# Reading a Modelled Antibody Interface, One Substitution at a Time

The target is the polyhydroxyalkanoic acid system protein from Ferrimonas, and the binder is an antibody Fv made of a VH and a VL chain.

Target sequence: MTSIHIQRNHQMGHQGIRDLSERVASELAHRYQIRWRWQGNELRFKRAGASGLLLPETELITVQMKLGLVLMPMAKVIEIEIESQLDALLARQQV

Starting design, VH and VL: VH: QVQLVQSGAEVKKPGASVKVSCKASGYDFDLDPLHWVRQAPGQRLEWMGWIIAYDGETRYSQKFQDRVTITRDTSTTTAYMELSSLRSEDTAVYYCALKDDDEDIPTPAIWGQGTMVTVSS VL: DIVMTQSPDSLAVSLGERATINCKSSQSLLLEISGLNALAWYQQKPGQPPNLLIYWASIRYSGVPDRFSGSGSGTDFTLTISSLQAEDVAVYYCHQYYKEPRTFGGGTKVEIK

Predicted complex (target, then binder):
């Protein structure tokens, strides 16, 4: 199985969490050669061997990813890295 | 249903330039590389480069780097390949191509119909 | 650049018989961590764009008949058509996507004997 699913609660409001979503995407783009764009309320992202989305909601943010065969051996490492980035940014923004 | 529709055949003189268009429809692949590949008559396929339509980033084969320019128009979902200083050996069918929307498949599966470019005096 | 060498250049096979096409790369196409080989096979009929048959050396693309199979690893790869059909008359190309520039083999023309 090649899917990653991460959810976190937040109290940043709709615009706040959309802004955070852009920061998460920008950090990932800078570090991991990920490209991203908005499609409605979904922030979609891609790189070689991976695609996914960030879904910001009023009190919840969801990250979903699909990993291709080339990245499957790294699935746990990737999940931990995204959780770490997301948690760090959520902690800073709620101060 | 993703489709790539290319511009029509062209006849050019040596020293001229040609600009081939490739319009994408059906599925939004603007984050994936759109490749340009050519094939001279009876010859193998030859990769020329790619563009990421969303941000315009390009990569060119070193063989073509000084003569090829790949661009796009995001408002029309169209990519363009321009090849300058044409020679008779540039006579070929030029293809645009995309991978499938499946991260397991890393190589083009969706191809334009091809554009014949003939370079003759 | 990774040079892709196909053999034979041309192959004549009776209907229902096995066709075997070989491809050799000048460098290993094996991605060590994943264990995958960055090698694809394309079929091309006259006046048409290439059709993807096989990726990762051995995985059939959607809609490709079971009679097509790919095998090999490292530098040596094989495309096999187990029971040649009339619609299989085409030129077959191997293609590496291990590194840029992505390169293709010279092609193998398959004909009915």
């Amino acid at each position: 199985m090649t899917s990653i699913h991460i959810q976190r609660n937040h109290q940043m409001g709709h615009q706040g969490i959309r802004d955070l979503s852009e920061r998460v995407a920008s950090e990932l783009a800078h570090r991991y050669q990920i490209r991203w764009r908005w499609q409605g309320n979904e922030l979609r992202f891609k790189r070689a061997g991976a695609s996914g989305l960030l879904l910001p909601e009023t009190e919840l943010i969801t990250v979903q990813m699909k990993l291709g065969l080339v990245l499957m051996p790294m699935a746990k490492v990737i999940e931990i890295e995204i959780e770490s980035q997301l948690d760090a940014l959520l902690a800073r923004q709620q101060v | 249903q993703v489709q790539l529709v290319q511009s029509g055949a062209e006849v050019k003189k040596p020293g001229a330039s040609v600009k081939v268009s490739c319009k994408a429809s059906g599925y939004d692949f603007d984050l994936d590389p759109l490749h340009w590949v050519r094939q001279a008559p009876g010859q193998r396929l030859e990769w020329m480069g790619w563009i990421i339509a969303y941000d315009g980033e390009t990569r060119y084969s070193q063989k073509f780097q000084d003569r090829v320019t790949i661009t796009r128009d995001t408002s029309t979902t169209t990519a363009y390949m321009e090849l300058s200083s044409l020679r008779s050996e540039d006579t070929a069918v030029y293809y645009c191509a995309l991978k499938d929307d499946d991260e397991d498949i890393p190589t083009p599966a969706i191809w334009g119909q091809g554009t014949m470019v003939t370079v003759s005096s | 650049d990774i040079v892709m060498t196909q053999s034979p250049d041309s192959l004549a096979v009776s209907l229902g018989e096995r066709a075997t096409i070989n491809c050799k790369s000048s460098q290993s196409l094996l991605l060590e961590i994943s264990g995958l080989n960055a090698l694809a096979w394309y079929q091309q009929k006259p006046g048409q764009p290439p059709n993807l048959l096989i990726y990762w050396a051995s995985i059939r693309y959607s809609g490709v008949p079971d009679r097509f199979s790919g095998s090999g690893s490292g530098t040596d790869f094989t495309l096999t058509i187990s029971s040649l059909q009339a619609e299989d008359v085409a030129v077959y190309y191997c293609h590496q996507y291990y590194k840029e520039p992505r390169t293709f083999g010279g092609g193998t023309k398959v004909e009915i004997k």

Everything said here about structure and binding comes from computation; none of it was measured in an experiment. Residues are numbered sequentially along each chain.

## VH Leu31 to Arg

The starting design serves as the first working design. In the VH Leu31 to Arg variant, recognition of the target is predicted to be far poorer than in the working design, which stays as it was. Leu31 sits in CDR-H1 and packs against the target's Arg35, Arg37 and Lys46. With Arg31, the model no longer settles on a binding pose it trusts. A likely reason is that the substitution swaps a greasy side chain for a positive charge beside target residues that are already positive.

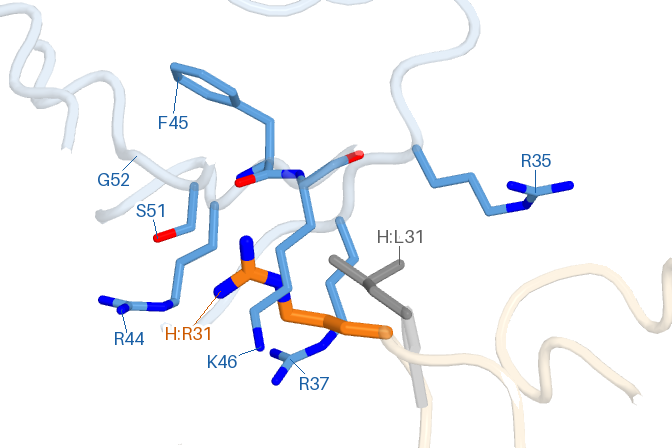
VH Leu31 to Arg, with the old side chain in gray, the new one in orange and target residues including Arg35, Arg37 and Lys46 in blue. Only one of the repeated predictions is pictured each time, with dashes for its possible hydrogen bonds; the description keeps to bonds found in a majority of the models.

## VH Asp28 to Tyr

The binder is changed by VH Asp28 to Tyr, also in CDR-H1. What follows for binding, by prediction, is almost no net effect, so the working design keeps Asp28. That aspartate has no lasting contact with the target here, and Tyr28 only grazes the target's Arg37. With so little gained or lost, a near-tie is unsurprising.

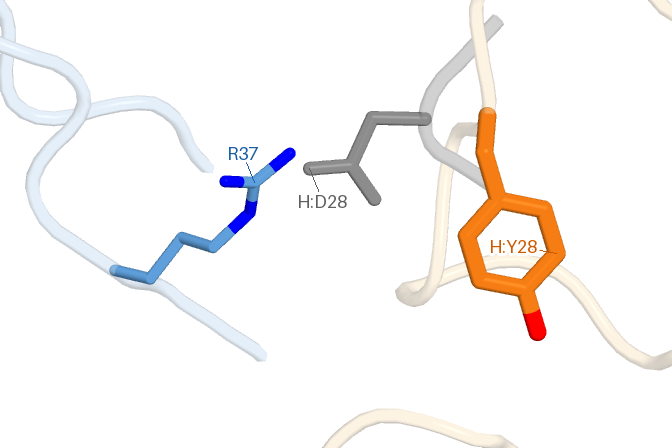
VH Asp28 to Tyr, drawn with the target's Arg37.

## VH Asp32 to Tyr

If you make the VH Asp32 to Tyr substitution in this binder, predicted binding to the target goes down sharply, and the working design is unchanged. Asp32, in CDR-H1, packs against the target's Lys46 and forms a salt bridge with it. The Tyr32 variant yields no pose the model stands behind. Tyrosine is neutral and cannot replace that salt bridge, which probably accounts for much of the loss.

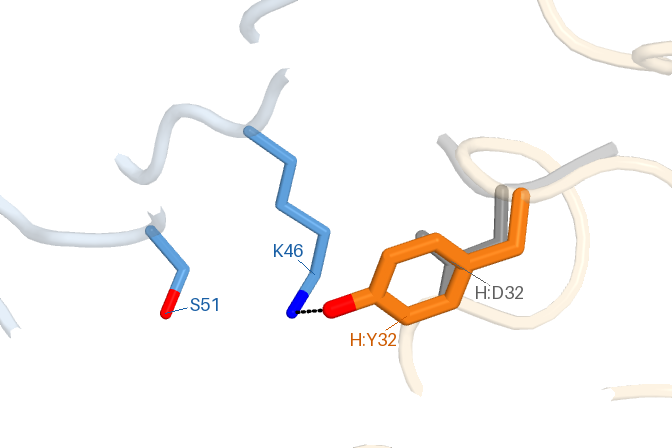
VH Asp32 to Tyr, drawn with the target's Lys46 and Ser51.

## VH Tyr54 to Ser

Within the binder, the VH Tyr54 to Ser change leaves its predicted affinity for the target about where it was. The working design retains Tyr54. This CDR-H2 tyrosine packs on the target's Arg37, whereas the much smaller Ser54 makes no lasting contact. The tyrosine's packing therefore seems to contribute little to the predicted binding.

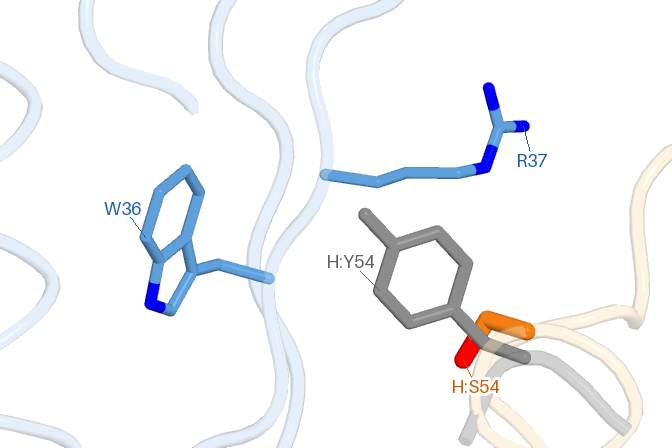
VH Tyr54 to Ser, drawn with the target's Trp36 and Arg37.

## VL Leu36 to Ser

For the VL Leu36 to Ser variant, we'd expect binding to be much weaker than the working design's, so Leu36 stays. It sits in CDR-L1 and packs on the target's Leu69 and Val70, a greasy side chain meeting greasy partners. With Ser36 the model loses its confident pose. Serine is small and polar, so it probably cannot fill the same role.

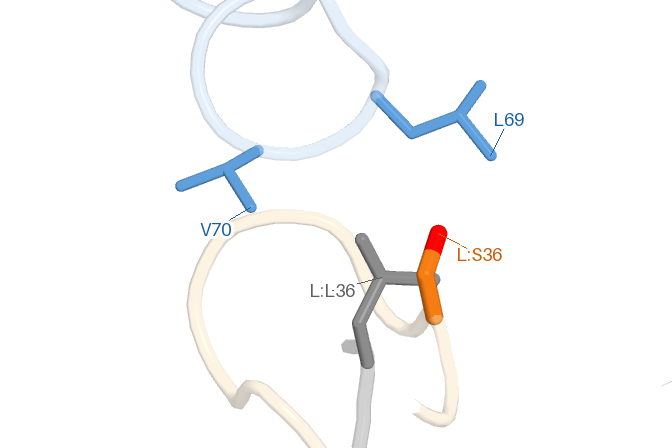
VL Leu36 to Ser, drawn with the target's Leu69 and Val70.

## VL Ile33 to Pro

In the VL Ile33 to Pro variant, recognition of the target is predicted to be improved over the working design, and Pro33 is carried forward. The residue lies in CDR-L1. Ile33 makes only slight contact with the target's Pro73; Pro33 lightly touches both Pro73 and Met74. That is a small change, and the contacts alone do not really explain the gain.

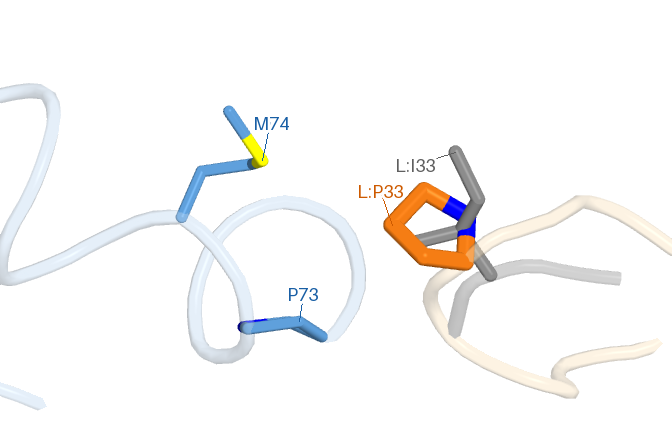
VL Ile33 to Pro, drawn with the target's Pro73 and Met74.

## VH Tyr54 to Met, VH Asp104 to Gly and VL Leu36 to Asn

The binder is changed by three substitutions at once: VH Tyr54 to Met, VH Asp104 to Gly and VL Leu36 to Asn. What follows for binding is a large predicted impairment, and none of them is kept. Before the change, Tyr54 packs on the target's Arg37, Asp104 in CDR-H3 packs on Leu69 and hydrogen-bonds to its backbone, and Leu36 packs on Leu69 and Val70. Afterwards, no trustworthy pose remains. Glycine has no side chain to make Asp104's contacts, and asparagine is polar where leucine was greasy, but this variant cannot divide the blame.

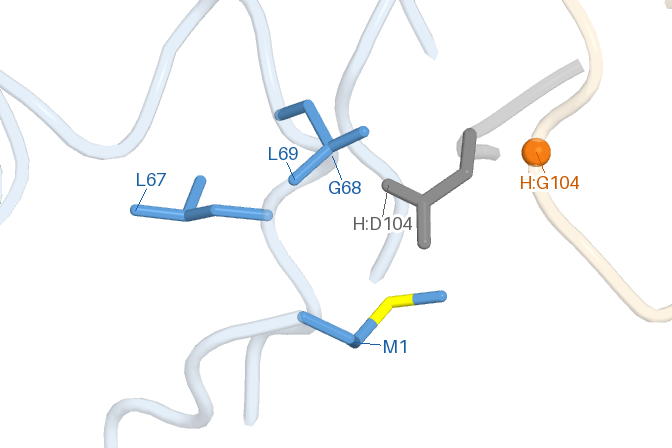
VH Asp104 to Gly, laid onto the earlier design's pose, with target residues including Gly68 and Leu69.

## VH Phe29 to Tyr, VH Asp55 to Asn and VL Tyr61 to Ala

If you make VH Phe29 to Tyr, VH Asp55 to Asn and VL Tyr61 to Ala together in this binder, predicted binding to the target goes up. All three enter the working design. Phe29 (CDR-H1) and Tyr61 (CDR-L2) have no lasting target contact, and neither do their replacements. Asp55, in CDR-H2, gives up a salt bridge with the target's Arg35 on becoming the neutral Asn55. Elsewhere, VH Lys99 no longer sits close to the target's Lys46, a pairing of like charges. The contacts do not show which substitution helps.

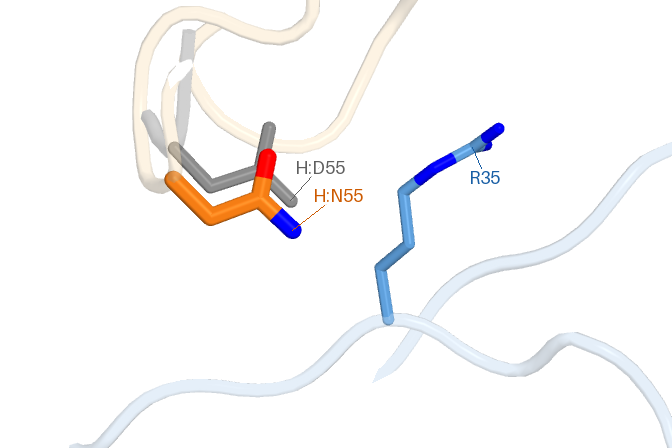
VH Asp55 to Asn, drawn with the target's Arg35.

## VH Asn55 to Asp

Within the binder, the VH Asn55 to Asp change barely alters its predicted affinity for the target, and Asn55 remains in the working design. This reverses one of the three previous substitutions on its own. Asp55 regains the salt bridge with the target's Arg35, but VH Lys99 again lies near the target's Lys46. The restored attraction may be offset by that repulsion. Either way, the charge at position 55 does not appear to account for the earlier gain by itself.

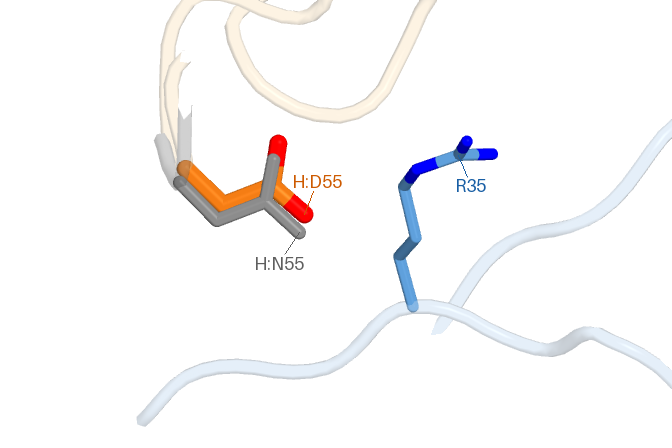
VH Asn55 to Asp, drawn with the target's Arg35.

## VH Leu31 to Trp

For the VH Leu31 to Trp variant, we'd expect binding to be weaker than the working design's, so Leu31 stays. In the current pose Leu31 packs on the target's Arg35, Trp36, Arg37, Phe45 and Lys46. Trp31 still packs on Arg37, Phe45 and Lys46, adds Arg44, and makes a hydrogen bond to Arg35 through its own backbone. Its neighbours shift, however: VH Asp30 and Asp32 lose their packing on Arg37 and Lys46, and VH Tyr54 moves from Arg37 to Arg35 and Trp36. Tryptophan's bulk probably disturbs an arrangement that suits leucine.

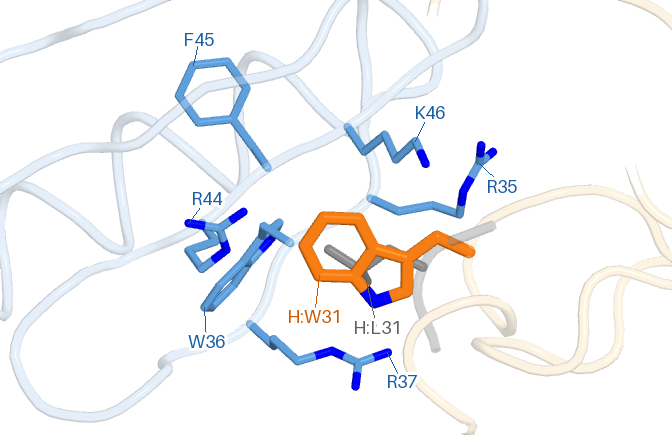
VH Leu31 to Trp, drawn with target residues including Arg35, Arg37, Phe45 and Lys46.

## VH Leu31 to Asp

In the VH Leu31 to Asp variant, recognition of the target is predicted to be far poorer than in the working design, which keeps Leu31. The leucine's broad packing, from the target's Arg35 to Lys46, is replaced by a variant with no dependable pose. A negative charge might look attractive beside so many basic residues, yet it evidently does not make up for the lost greasy surface.

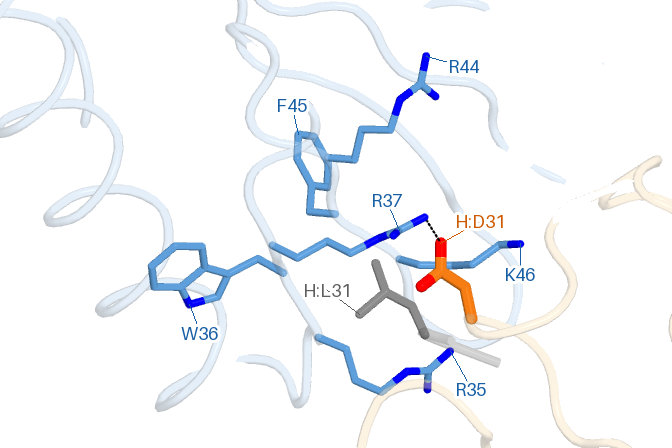
VH Leu31 to Asp, drawn with target residues including Arg35, Arg37, Phe45 and Lys46.

## VL Ile59 to Met

The binder is changed by VL Ile59 to Met, in CDR-L2. What follows for binding is next to no predicted effect, and Ile59 stays. Ile59 only brushes the target's Leu69, while Met59 packs on it properly, and VH Glu103 also gains packing on the target's Gly49. Both side chains are greasy, which may be why the exchange matters so little.

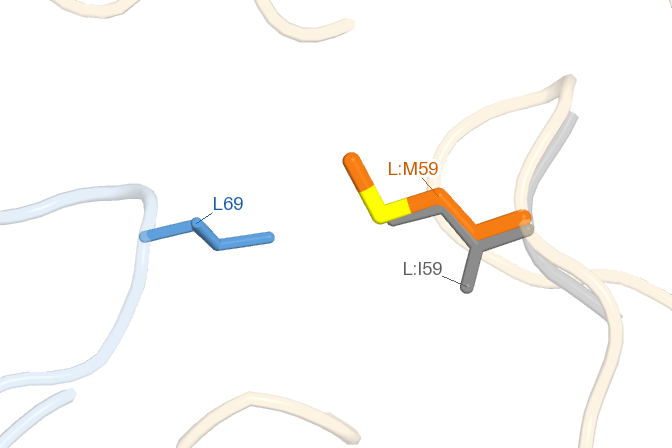
VL Ile59 to Met, drawn with the target's Leu69.

## VH Pro106 to Leu

If you make the VH Pro106 to Leu substitution in this binder, predicted binding to the target goes up, and Leu106 is carried forward. Pro106, in CDR-H3, has no lasting target contact. Leu106 packs on the target's Ala48, and VH Glu103 gains packing on Gly49. The new greasy contact plausibly helps, even though VH Lys99 is once more near the target's Lys46.

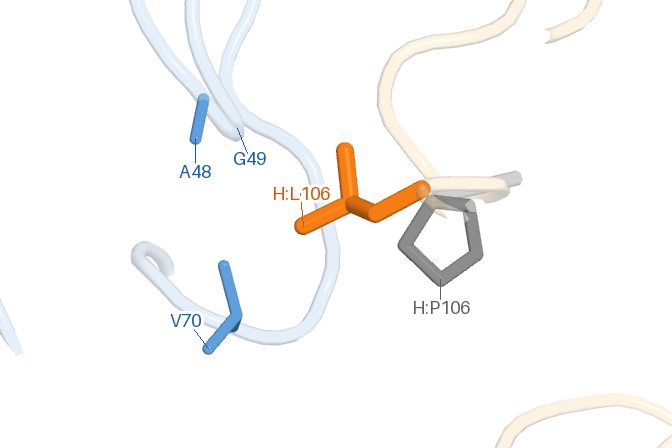
VH Pro106 to Leu, drawn with the target's Ala48, Gly49 and Val70.

## VH Asp104 to Thr

Within the binder, the VH Asp104 to Thr change decreases its predicted affinity for the target, so Asp104 remains. Thr104 still packs on the target's Leu69 but loses the side-chain hydrogen bond to that residue's backbone. VH Glu103 also loses its hydrogen bond to the backbone of the target's Ala50. Fewer polar contacts offer a reasonable explanation.

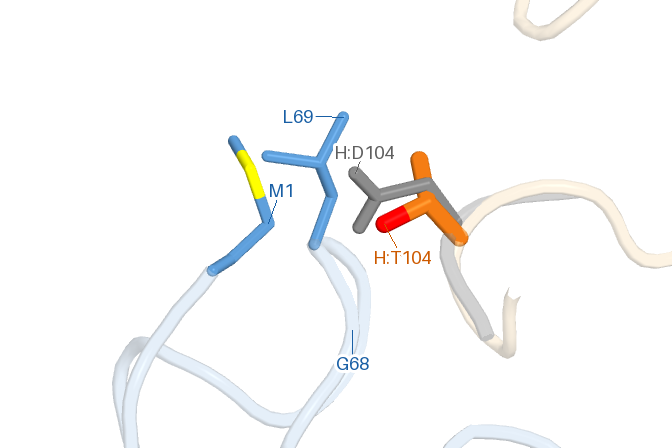
VH Asp104 to Thr, drawn with the target's Met1, Gly68 and Leu69.

## VH Asp28 to Thr

For the VH Asp28 to Thr variant, we'd expect binding to be roughly on par with the working design's, and Asp28 is retained. In the current pose Asp28 does form a salt bridge with the target's Arg37; the neutral Thr28 merely skims that residue. VH Glu103 gains a hydrogen bond to the backbone of the target's Gly49, which may compensate. As with Tyr28 earlier, the position looks forgiving.

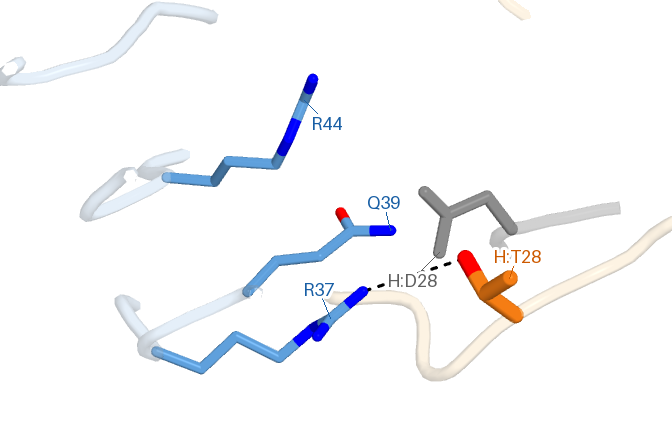
VH Asp28 to Thr, drawn with the target's Arg37, Gln39 and Arg44.

## VH Ile52 to Asp

In the VH Ile52 to Asp variant, recognition of the target is predicted to be far poorer than in the working design, where Ile52 stays. This CDR-H2 residue packs on the target's Arg35. Asp52 keeps that packing and even adds a salt bridge, while VH Glu103 loses its hydrogen bond to the backbone of Ala50. The listed contacts do not fully explain so large a drop; the loss of a greasy side chain may be part of it.

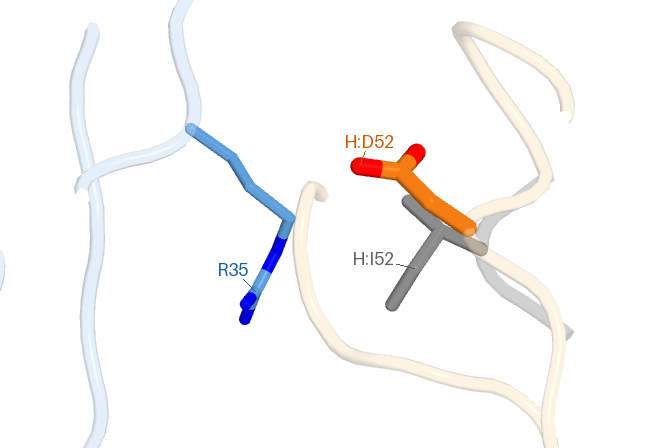
VH Ile52 to Asp, drawn with the target's Arg35.

## VH Glu103 to Asp, VH Leu106 to Ala and VL Pro33 to Leu

The binder is changed by VH Glu103 to Asp, VH Leu106 to Ala and VL Pro33 to Leu together. What follows for binding is a large predicted impairment, and the working design stands. The shorter Asp103 still packs on the target's Gly49 and Ala50, but exchanges its hydrogen bond to Ala50's backbone for one to Ser51. Ala106 loses the packing on Ala48, and Leu33 keeps Met74 but not Pro73. Smaller side chains in CDR-H3 may contribute, though the three effects cannot be separated.

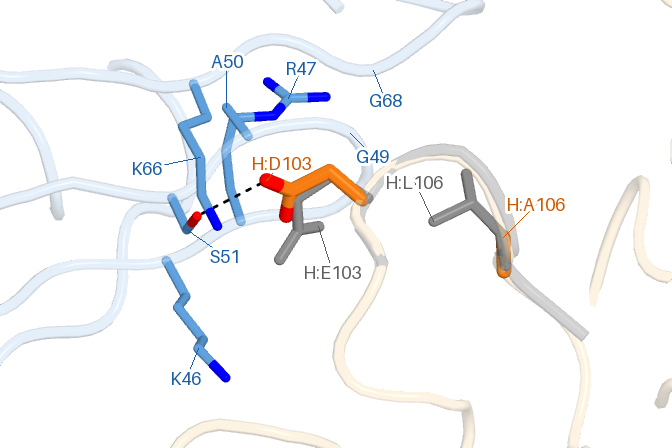
VH Glu103 to Asp and VH Leu106 to Ala, drawn with target residues including Gly49, Ala50 and Ser51.

## The final design

The best design overall is the working design that carries VL Pro33, VH Tyr29, VH Asn55, VL Ala61 and VH Leu106. Its binding is predicted to be far stronger than the starting design's.

Final design, VH and VL: VH: QVQLVQSGAEVKKPGASVKVSCKASGYDYDLDPLHWVRQAPGQRLEWMGWIIAYNGETRYSQKFQDRVTITRDTSTTTAYMELSSLRSEDTAVYYCALKDDDEDILTPAIWGQGTMVTVSS VL: DIVMTQSPDSLAVSLGERATINCKSSQSLLLEPSGLNALAWYQQKPGQPPNLLIYWASIRASGVPDRFSGSGSGTDFTLTISSLQAEDVAVYYCHQYYKEPRTFGGGTKVEIK

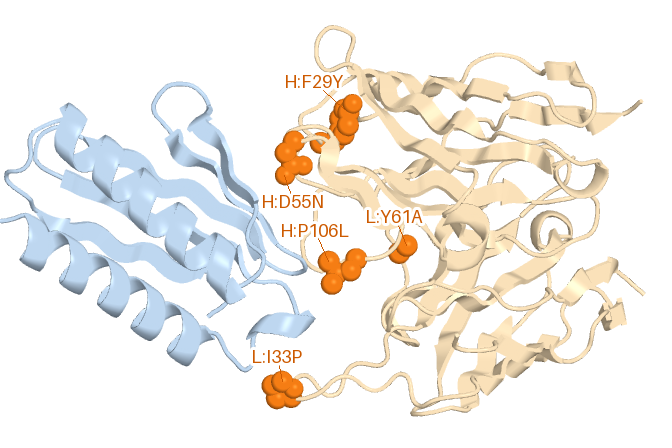
The whole final complex, with the target in pale blue, the binder in pale orange and the side chains that differ from the start as orange spheres.

## What this target wants from a binder

The predictions favor a greasy, mid-sized side chain at the centre of CDR-H1. At VH 31, leucine outperforms arginine, aspartate and tryptophan, so either charge and excess bulk are best avoided there. Next to it, VH 32 favors the negative charge of aspartate, which pairs with the target's Lys46. VH 52 favors isoleucine over aspartate, even though the target's Arg35 is close by.

In CDR-H3, VH 104 favors aspartate, which reaches the backbone of the target's Leu69; threonine does worse, and glycine was tried only in a group that failed. VH 106 favors leucine over proline, probably for its packing on Ala48. Glutamate at VH 103 contacts the target's Gly49, Ala50 and Ser51, but its shortening was tested only alongside other substitutions.

On the light chain, VL 36 favors leucine against the target's Leu69 and Val70, and polar replacements look unwise: serine fails alone, asparagine within a group. VL 33 favors proline over isoleucine, for reasons the contacts leave open.

Other positions appear tolerant: VH 28, VH 55 and VL 59 accept the single substitutions tried, as does VH 54 with serine. The broader lesson is that a negative charge helps this basic surface only in the right place, and that an added salt bridge does not guarantee better predicted binding.